A phenylalanine near the start of a helix stands out on this site, where the binder's first helix, second helix and the loop between them all converge on its ring. It belongs to glutamine--fructose-6-phosphate aminotransferase [isomerizing] from an Oscillospiraceae bacterium, and the binder is a three-helix minibinder of 64 residues. All structures and binding effects described here are computed predictions, and none is an experimental measurement.

Target sequence (possibly one domain of the enzyme): MLLSDTEKIKPFAETANSSGYICFIGRGLDYCTAMEASLKLKEISYIPCEAYAAGELKHGTISLIDKDSLTVALCGFNELKSKTVSNVNEVKARDGKIITVADSDADIIIPETMDLFTPMLEIIPMQLLAYYTALSRGCPIDKPRNLAKSVTVE

Starting binder: GLEERIDRLKEAQKQVVELNAKVKEEGEKPSLEEVKRALSFILSNLDSYSSGEFSDAILKALEQ

This is the structural model for those sequences.
Amino acid sequence: MLLSDTEKIKPFAETANSSGYICFIGRGLDYCTAMEASLKLKEISYIPCEAYAAGELKHGTISLIDKDSLTVALCGFNELKSKTVSNVNEVKARDGKIITVADSDADIIIPETMDLFTPMLEIIPMQLLAYYTALSRGCPIDKPRNLAKSVTVE
Amino acid sequence: GLEERIDRLKEAQKQVVELNAKVKEEGEKPSLEEVKRALSFILSNLDSYSSGEFSDAILKALEQ
Repeated sequence: MLLSDTEKIKPFAETANSSGYICFIGRGLDYCTAMEASLKLKEISYIPCEAYAAGELKHGTISLIDKDSLTVALCGFNELKSKTVSNVNEVKARDGKIITVADSDADIIIPETMDLFTPMLEIIPMQLLAYYTALSRGCPIDKPRNLAKSVTVE
Repeated sequence: GLEERIDRLKEAQKQVVELNAKVKEEGEKPSLEEVKRALSFILSNLDSYSSGEFSDAILKALEQ
């Protein structure tokens, strides 16, 4: 996806804003993207959201998937793409909403790249998704309610 | 604001795409150093609330 097409992300942000539960899934390196995308969206938009390795979806998490949920599937890591697509079909079977991210045949298109660079290209539209979702909810993106970097109470 | 963040992300995307093309020309598999360079284009352009866990997870996935 050329970033000059950032307007294409806005409808997906509206979907995220109207969803009661948001899940990011990915296998292998796509899971790295899923984790960061979930943290960013939660941090600045305050929507309940989680990240799972796509295979973990079957361990009780699938019960949270219904017509009011959104699953964002990172399918850019071509080595494991077909397995992630299988998990997407399981979500659809439960009437879950789906947004896919890949270099082809997906809702959000990233530039074609070698698998090892996939997370660096996937995270870009995921950042935009978080920004537009936060803005649609009236949440500031420059000074979120939690201002500390990766602060963990010890 | 948002426009500045979008501009930074556009530049980061260009840098990753250019690096990917160079690496493919040379051998089709990036070295650890090339992956770290691609990460640096992204991390410097994520906002201050990005965690270092993203880069650590990617680098750990590349180690054998």

That phenylalanine is the target's Phe117, part of a nonpolar stretch that continues through Pro119, Met120, Ile123 and Ile124. Each variant makes replacements in the binder and is compared with the working design, the best one so far.

## Variant 1: F54H

F54H is predicted to destabilize the complex greatly. In the binder's third helix, Phe54 rests against the target's Cys32, Glu36, Pro119 and Ile123. Histidine gives these up and meets the target's Leu39 instead. Its smaller, more polar ring probably suits this largely nonpolar patch poorly, and the starting binder remains the working design.

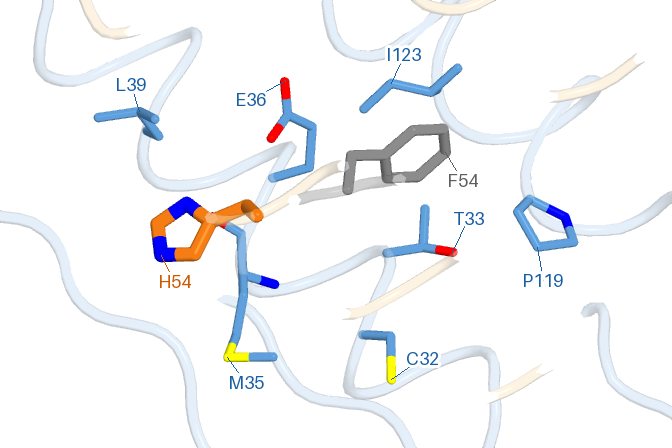
F54H near target residues Cys32, Glu36, Leu39, Pro119 and Ile123, with the old side chain gray, the new one orange and the target's residues blue. These views use one predicted model apiece and draw its polar contacts as dashes; a bond that most other predictions lack is treated as absent in the text.

## Variant 2: R5H/K24R/E26K/S48L

Together, R5H/K24R/E26K/S48L are predicted to stabilize the complex. In the first helix, Arg5 has a hydrogen bond to the target's Tyr131 and a salt bridge to its Asp142; His5 lies against Tyr131 and Ile141 and hydrogen-bonds to Asp142. Arg24 trades lysine's contact with the target's Met114 for a salt bridge to Glu112 and a contact with Thr113. Position 26 makes no lasting contact either way.

In the loop before the third helix, Leu48 reaches the target's Glu36, which serine does not, and the backbones of binder Tyr49 and Ser50 gain hydrogen bonds to that glutamate. Binder Gln13 and Asn20 lose hydrogen bonds to the target's Met1 and Thr113, respectively. No single replacement can take the credit, and all four pass into the working design.

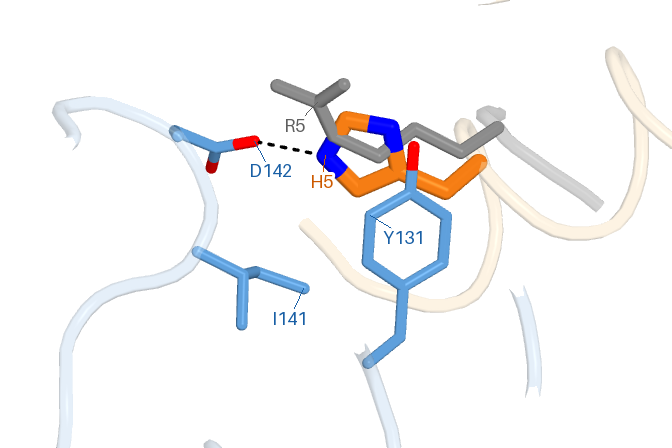
R5H beside the target's Tyr131, Ile141 and Asp142.

## Variant 3: I58M

I58M is predicted to destabilize the complex. Ile58, in the third helix, contacts the target's Leu116, Pro119 and Met120, while methionine misses Leu116. Binder Ala38 also loses the target's Phe117. Both side chains are hydrophobic, so isoleucine's compact, branched shape may be what matters. Ile58 stays.

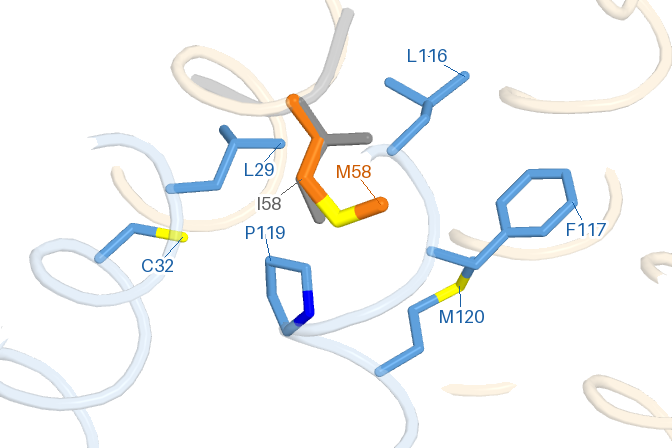
I58M among the target's Leu116, Phe117, Pro119 and Met120.

## Variant 4: L2W

With L2W, the prediction is a less stable complex. At the start of the first helix, Leu2 nestles against the target's Tyr131, Tyr132 and Leu135. Tryptophan keeps Tyr131 and reaches Ile141 but leaves the other two, suggesting that a broad, flat ring fits here less well. Leucine is retained.

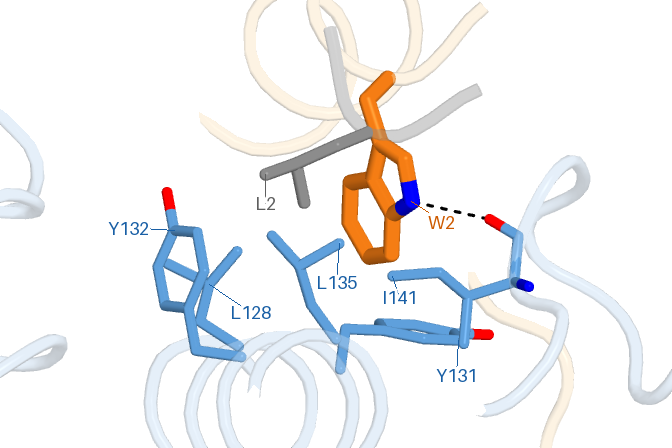
L2W with the target's Tyr131, Tyr132, Leu135 and Ile141.

## Variant 5: G1K/L2M/L46Q/F54G

G1K/L2M/L46Q/F54G is predicted to destabilize the complex severely. The binder cannot be placed reliably, so there are no new contacts to interpret. The set alters Gly1 and Leu2 at the binder's tip, makes loop residue Leu46 polar where it meets the target's Ile124 and Gln127, and removes the Phe54 ring. That last loss is a plausible contributor, given F54H. The set is discarded.

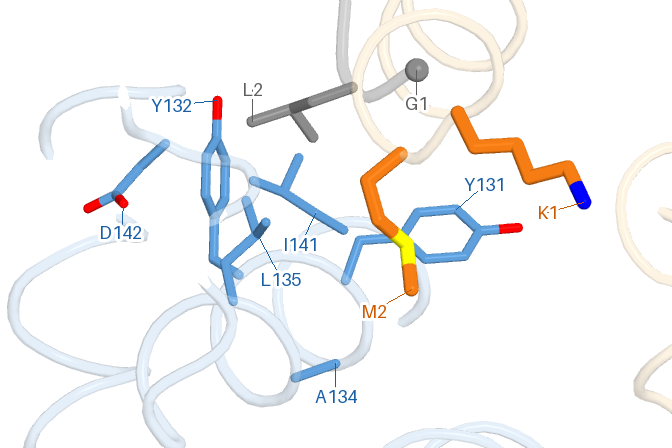
L2M and G1K near the target's Tyr131, Tyr132, Leu135, Ile141 and Asp142.

## Variant 6: Q13R/R24K/Y49P/S50L

The combination Q13R/R24K/Y49P/S50L is predicted to destabilize the complex. Arg13 keeps glutamine's contacts with the target's Pro111 and Ile124, but Lys24 lacks the salt bridge to Glu112. In the loop, Pro49 and Leu50 lose the backbone hydrogen bonds to the target's Glu36, although Pro49 bonds to Lys40 and Leu50 touches Glu36 and Ile123. Either region could be responsible, and the working design is unchanged.

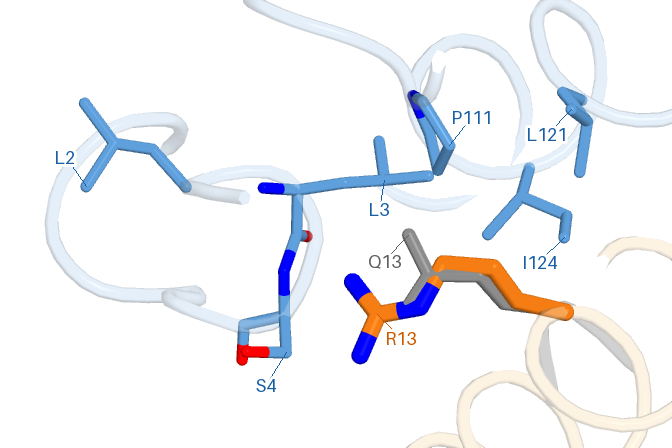
Q13R next to the target's Leu3, Pro111 and Ile124.

## Variant 7: F54A

A large destabilization is predicted for F54A. Alanine touches only the target's Glu36, abandoning Cys32, Pro119 and Ile123. Farther away, binder Ala38 loses the target's Phe117 and Met120. Alanine favors helices and is nonpolar, so the likely problem is missing bulk, with effects that spread to the second helix. Phe54 is kept.

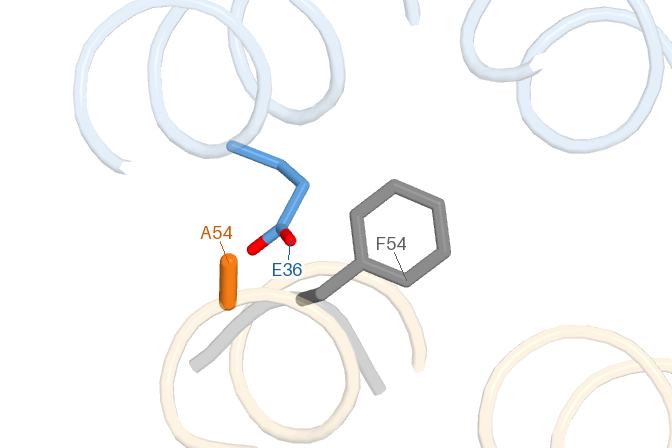
F54A and the target's Glu36, with the old binder laid onto the new pose.

## Variant 8: L9S/Y49M/I58M/L59F

L9S/Y49M/I58M/L59F is predicted to leave the complex far less stable. Leu9, in the first helix, sits among the target's Ile124, Gln127, Leu128 and Tyr131; the small, polar serine meets only Leu3. Met49 still reaches the target's Leu39 and Glu43 but loses the backbone bond to Glu36. Met58 again misses Leu116, and position 59 stays off the interface. I58M is unfavorable alone, and the other losses may add to it. None is adopted.

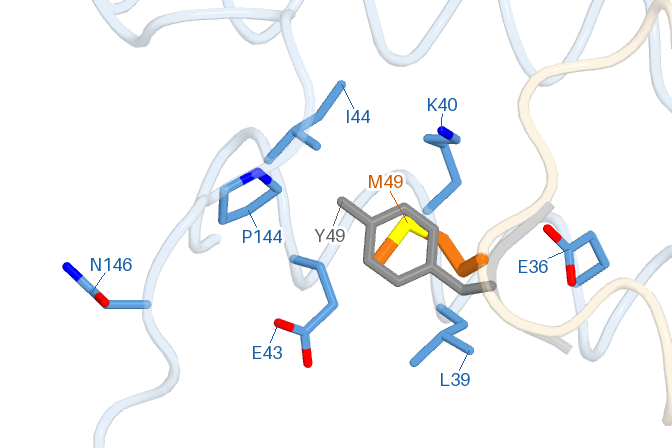
Y49M facing the target's Glu36, Leu39, Lys40 and Glu43.

## Variant 9: L48H

L48H is predicted to destabilize the complex. Histidine contacts the target's Arg145 in place of Glu36, and binder residues 49 and 50 lose their backbone hydrogen bonds to Glu36. Those bonds are also absent with the original serine, which suggests that leucine helps hold the loop in a bonding position. Leu48 remains.

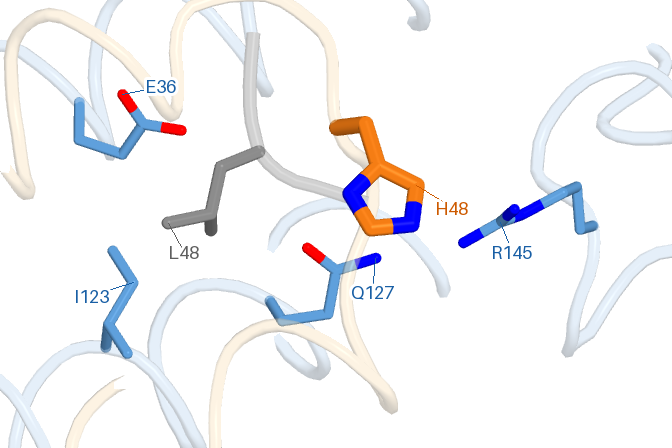
L48H with the target's Glu36, Gln127 and Arg145.

## Variant 10: N20E/L39I/L46I/Y49W

For N20E/L39I/L46I/Y49W, the predicted destabilization is large. Asn20, in the first helix, contacts the target's Thr113, Met114 and Phe117 and hydrogen-bonds to the Met114 backbone. Glutamate only grazes this spot, where a charge may be hard to accommodate. Ile39 preserves the contact with the target's Met120, but Ile46 and Trp49 make only glancing contacts, and the loop's bonds to Glu36 disappear. The blame cannot be divided, and the set is dropped.

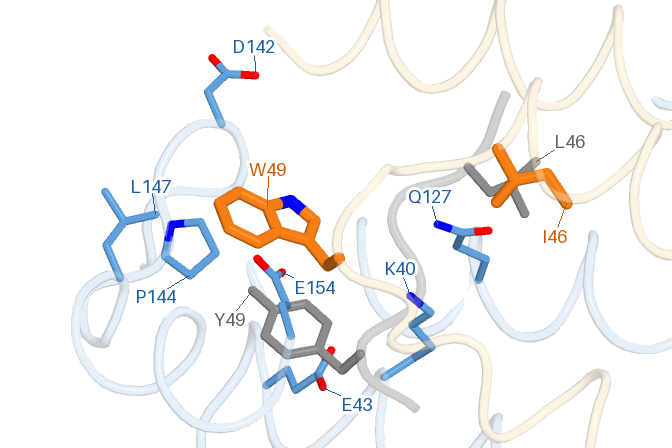
Y49W and L46I near the target's Lys40, Glu43 and Gln127, with the old binder laid onto the new pose.

## Variant 11: I58G

I58G is predicted to destabilize the complex strongly. Glycine has no side chain to cover the target's Pro119 and Met120 and only brushes Leu29 and Leu116. Binder Ala38 also loses the target's Phe117 and Met120. Lost hydrophobic packing probably explains this, perhaps compounded by glycine's tendency to loosen a helix. The working design keeps isoleucine.

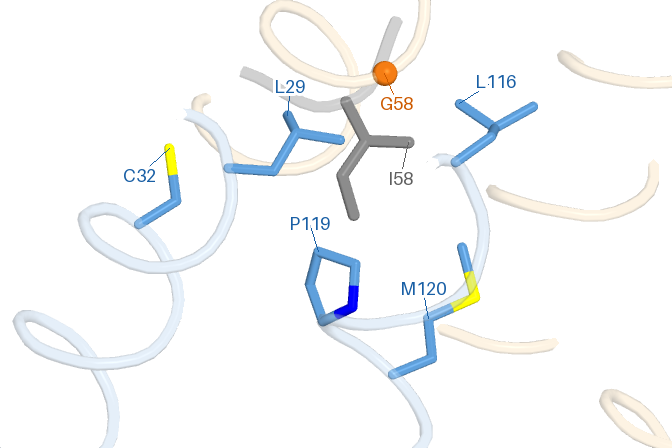
I58G beside the target's Leu29, Leu116, Pro119 and Met120.

## Variant 12: S50D/E53I/A57S/I58W

The set S50D/E53I/A57S/I58W is predicted to destabilize the complex greatly. Asp50 loses the backbone bond to the target's Glu36, and Ser57 loses alanine's contact with Cys32. Ile53 gains contacts with the target's Lys40 and Gln127, while Trp58 spreads across Glu36, Pro119, Met120 and Ile123. Yet binder Pro30 and Ala38 lose contacts along the target's Leu116 to Met120 stretch. The bulky ring may displace the binder, though this variant does not isolate it. Nothing carries forward.

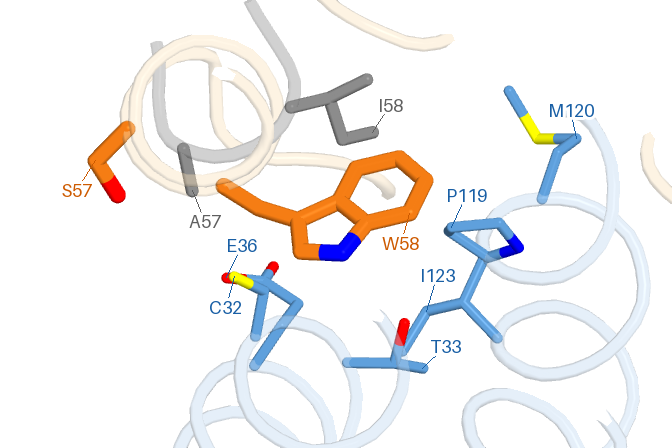
I58W and A57S near the target's Cys32, Glu36, Pro119, Met120 and Ile123, with the old binder laid onto the new pose.

## Variant 13: H5F/A12W/I42M/L46H

A much less stable complex is predicted with H5F/A12W/I42M/L46H. Phe5 lies against the target's Gln127, Leu128 and Tyr131 but cannot supply histidine's hydrogen bond to Asp142. Trp12 reaches the target's Met120, while Met42, in the second helix, loses it. His46 leaves the target's Ile124 and Gln127. The new aromatic contacts apparently fail to offset these losses, and the working design stands.

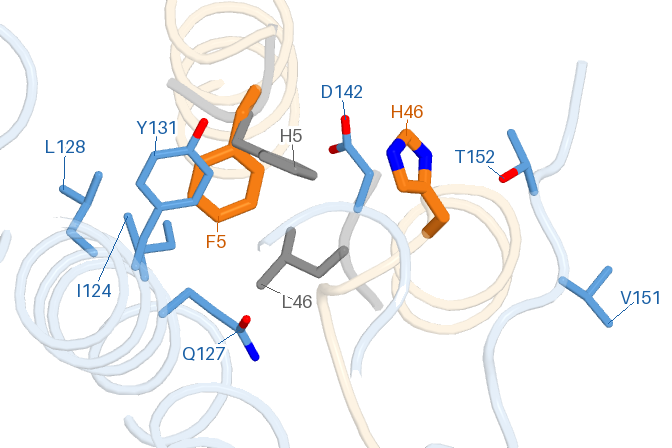
H5F and L46H with the target's Ile124, Gln127, Leu128, Tyr131 and Asp142.

## Variant 14: F54Q

F54Q is predicted to destabilize the complex sharply. Glutamine forms a hydrogen bond to the target's Thr33 but gives up Cys32, Pro119 and Ile123. As with histidine and alanine, the likely cost is leaving that nonpolar surface without a large hydrophobic partner, and the new bond does not compensate. Phenylalanine stays.

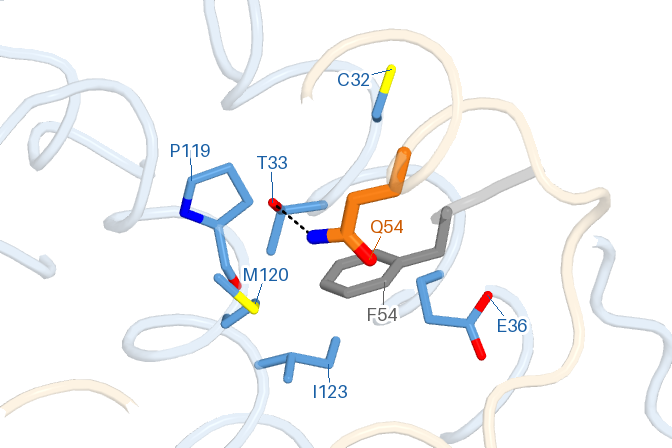
F54Q among the target's Cys32, Thr33, Pro119 and Ile123.

## Variant 15: I58E

The predicted effect of I58E is a large destabilization. Glutamate loses the target's Leu116, Pro119 and Met120 and only skims Leu29, while binder Pro30 and Ala38 shed contacts of their own. Burying a carboxylate without a polar partner is costly, which may explain why it leaves the patch. Ile58 is retained.

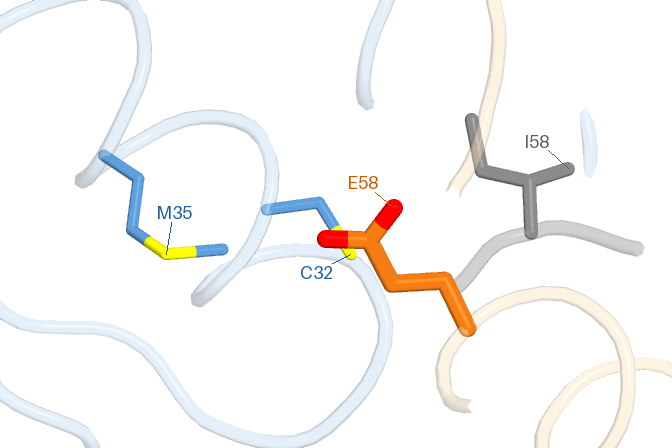
I58E near the target's Cys32 and Met35, with the old binder laid onto the new pose.

## Variant 16: L9K/K10W/L19I/S51L

L9K/K10W/L19I/S51L is predicted to destabilize the complex. Lys9 keeps the target's Gln127 and Tyr131 but loses Ile124 and Leu128. Trp10 leaves the target's Leu3 to cover those two residues, touches Leu2 and Asp5, and hydrogen-bonds to Thr6. Ile19 meets the target's Phe117 more closely, and Leu51 makes no lasting contact. Tryptophan may partly make up for the lost leucine, but the set is not adopted.

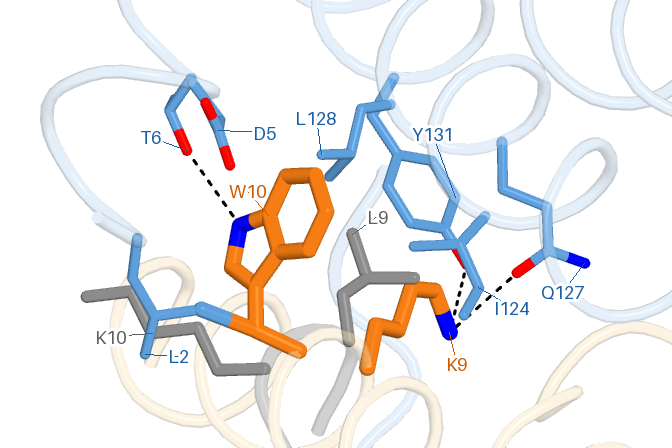
L9K and K10W by the target's Thr6, Ile124, Gln127, Leu128 and Tyr131.

## Variant 17: E53W

E53W is predicted to make the complex less stable. Glu53, in the third helix, has no persistent partner on the target, whereas tryptophan reaches the target's Cys32 and Met35. The contacts do not explain the result, a reminder that touching more of the target need not help. Glu53 remains.

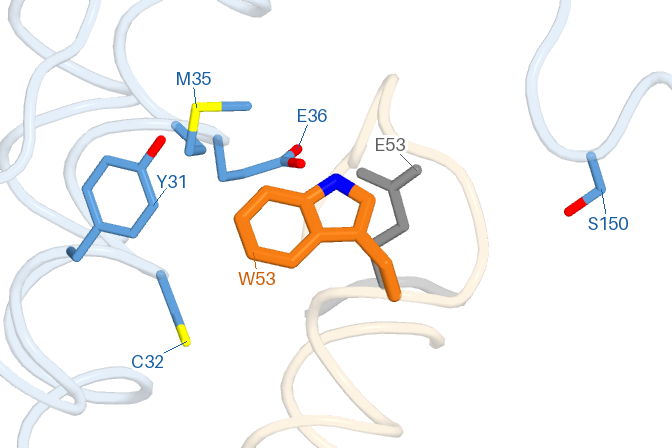
E53W alongside the target's Tyr31, Cys32, Met35 and Glu36.

## Variant 18: Y49P

On its own, Y49P is predicted to destabilize the complex. Tyr49 lies against the target's Leu39 and Glu43 and bonds to Glu36 through its backbone. Proline has no backbone NH to donate; it bonds to the target's Lys40 and touches Pro144 instead. Binder Asp47 loses its own bond to Lys40, and Leu48 and Ser50 lose Glu36. This rearrangement of the loop probably accounts for the result, and tyrosine is kept.

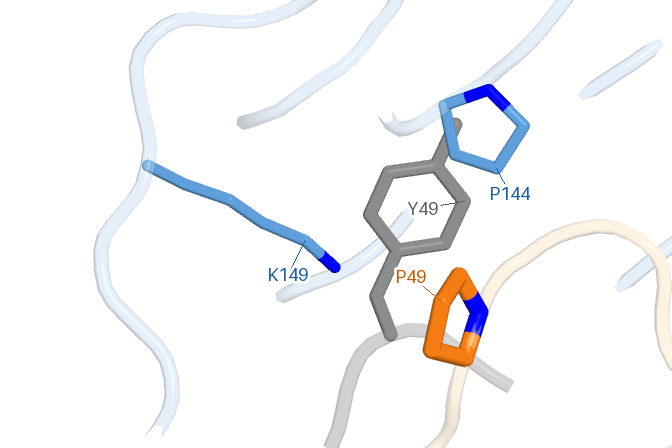
Y49P near the target's Pro144 and Lys149, with the old binder laid onto the new pose.

## Variant 19: N20V

N20V is predicted to stabilize the complex. Valine gives up asparagine's contact with the target's Thr113 and its hydrogen bond to the Met114 backbone, but stays against Met114 and Phe117. Binder Val23 and Val35 gain contacts with Phe117, and Arg24 gains a hydrogen bond to the Thr113 backbone. A small hydrophobic side chain seems to let the binder close around the ring, consistent with glutamate's poor contact here. Val20 joins the working design.

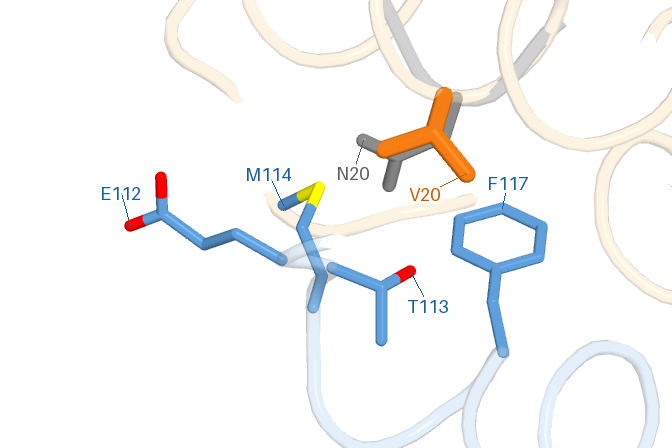
N20V with the target's Glu112, Thr113, Met114 and Phe117.

## The resulting design

The best design carries R5H/N20V/K24R/E26K/S48L. It is predicted to form a far more stable complex than the starting binder, and its interface is modelled with confidence.

Final binder: GLEEHIDRLKEAQKQVVELVAKVREKGEKPSLEEVKRALSFILSNLDLYSSGEFSDAILKALEQ

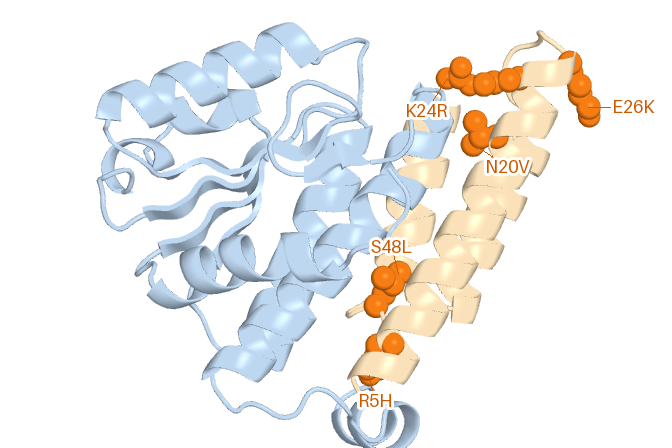
The whole final complex, with the target pale blue, the binder pale orange and the side chains that differ from the start as orange spheres.

## What this target wants

The predictions favor a closely fitted hydrophobic core. The target's Phe117 is surrounded by the binder's Val20, Val23, Pro30, Val35 and Ala38, with valine preferred to asparagine at position 20. Around the target's Cys32 and Pro119, they favor a large nonpolar ring at binder position 54 and a branched aliphatic side chain at 58. Leucine is preferred to tryptophan at position 2. Leu9, Ile42 and Leu46 cover the surface around the target's Ile124, though they are changed only in combinations.

At the edges, the favored design uses polar contacts: binder His5 with the target's Tyr131 and Asp142, Arg24 with Glu112, and the backbone of residues 49 and 50 with Glu36, apparently supported by Leu48. The separate contributions of His5 and Arg24 remain untested.

The predictions argue against small or polar residues at binder positions 54 and 58, proline at 49, and tryptophan added at 2 or 53 merely to reach more surface.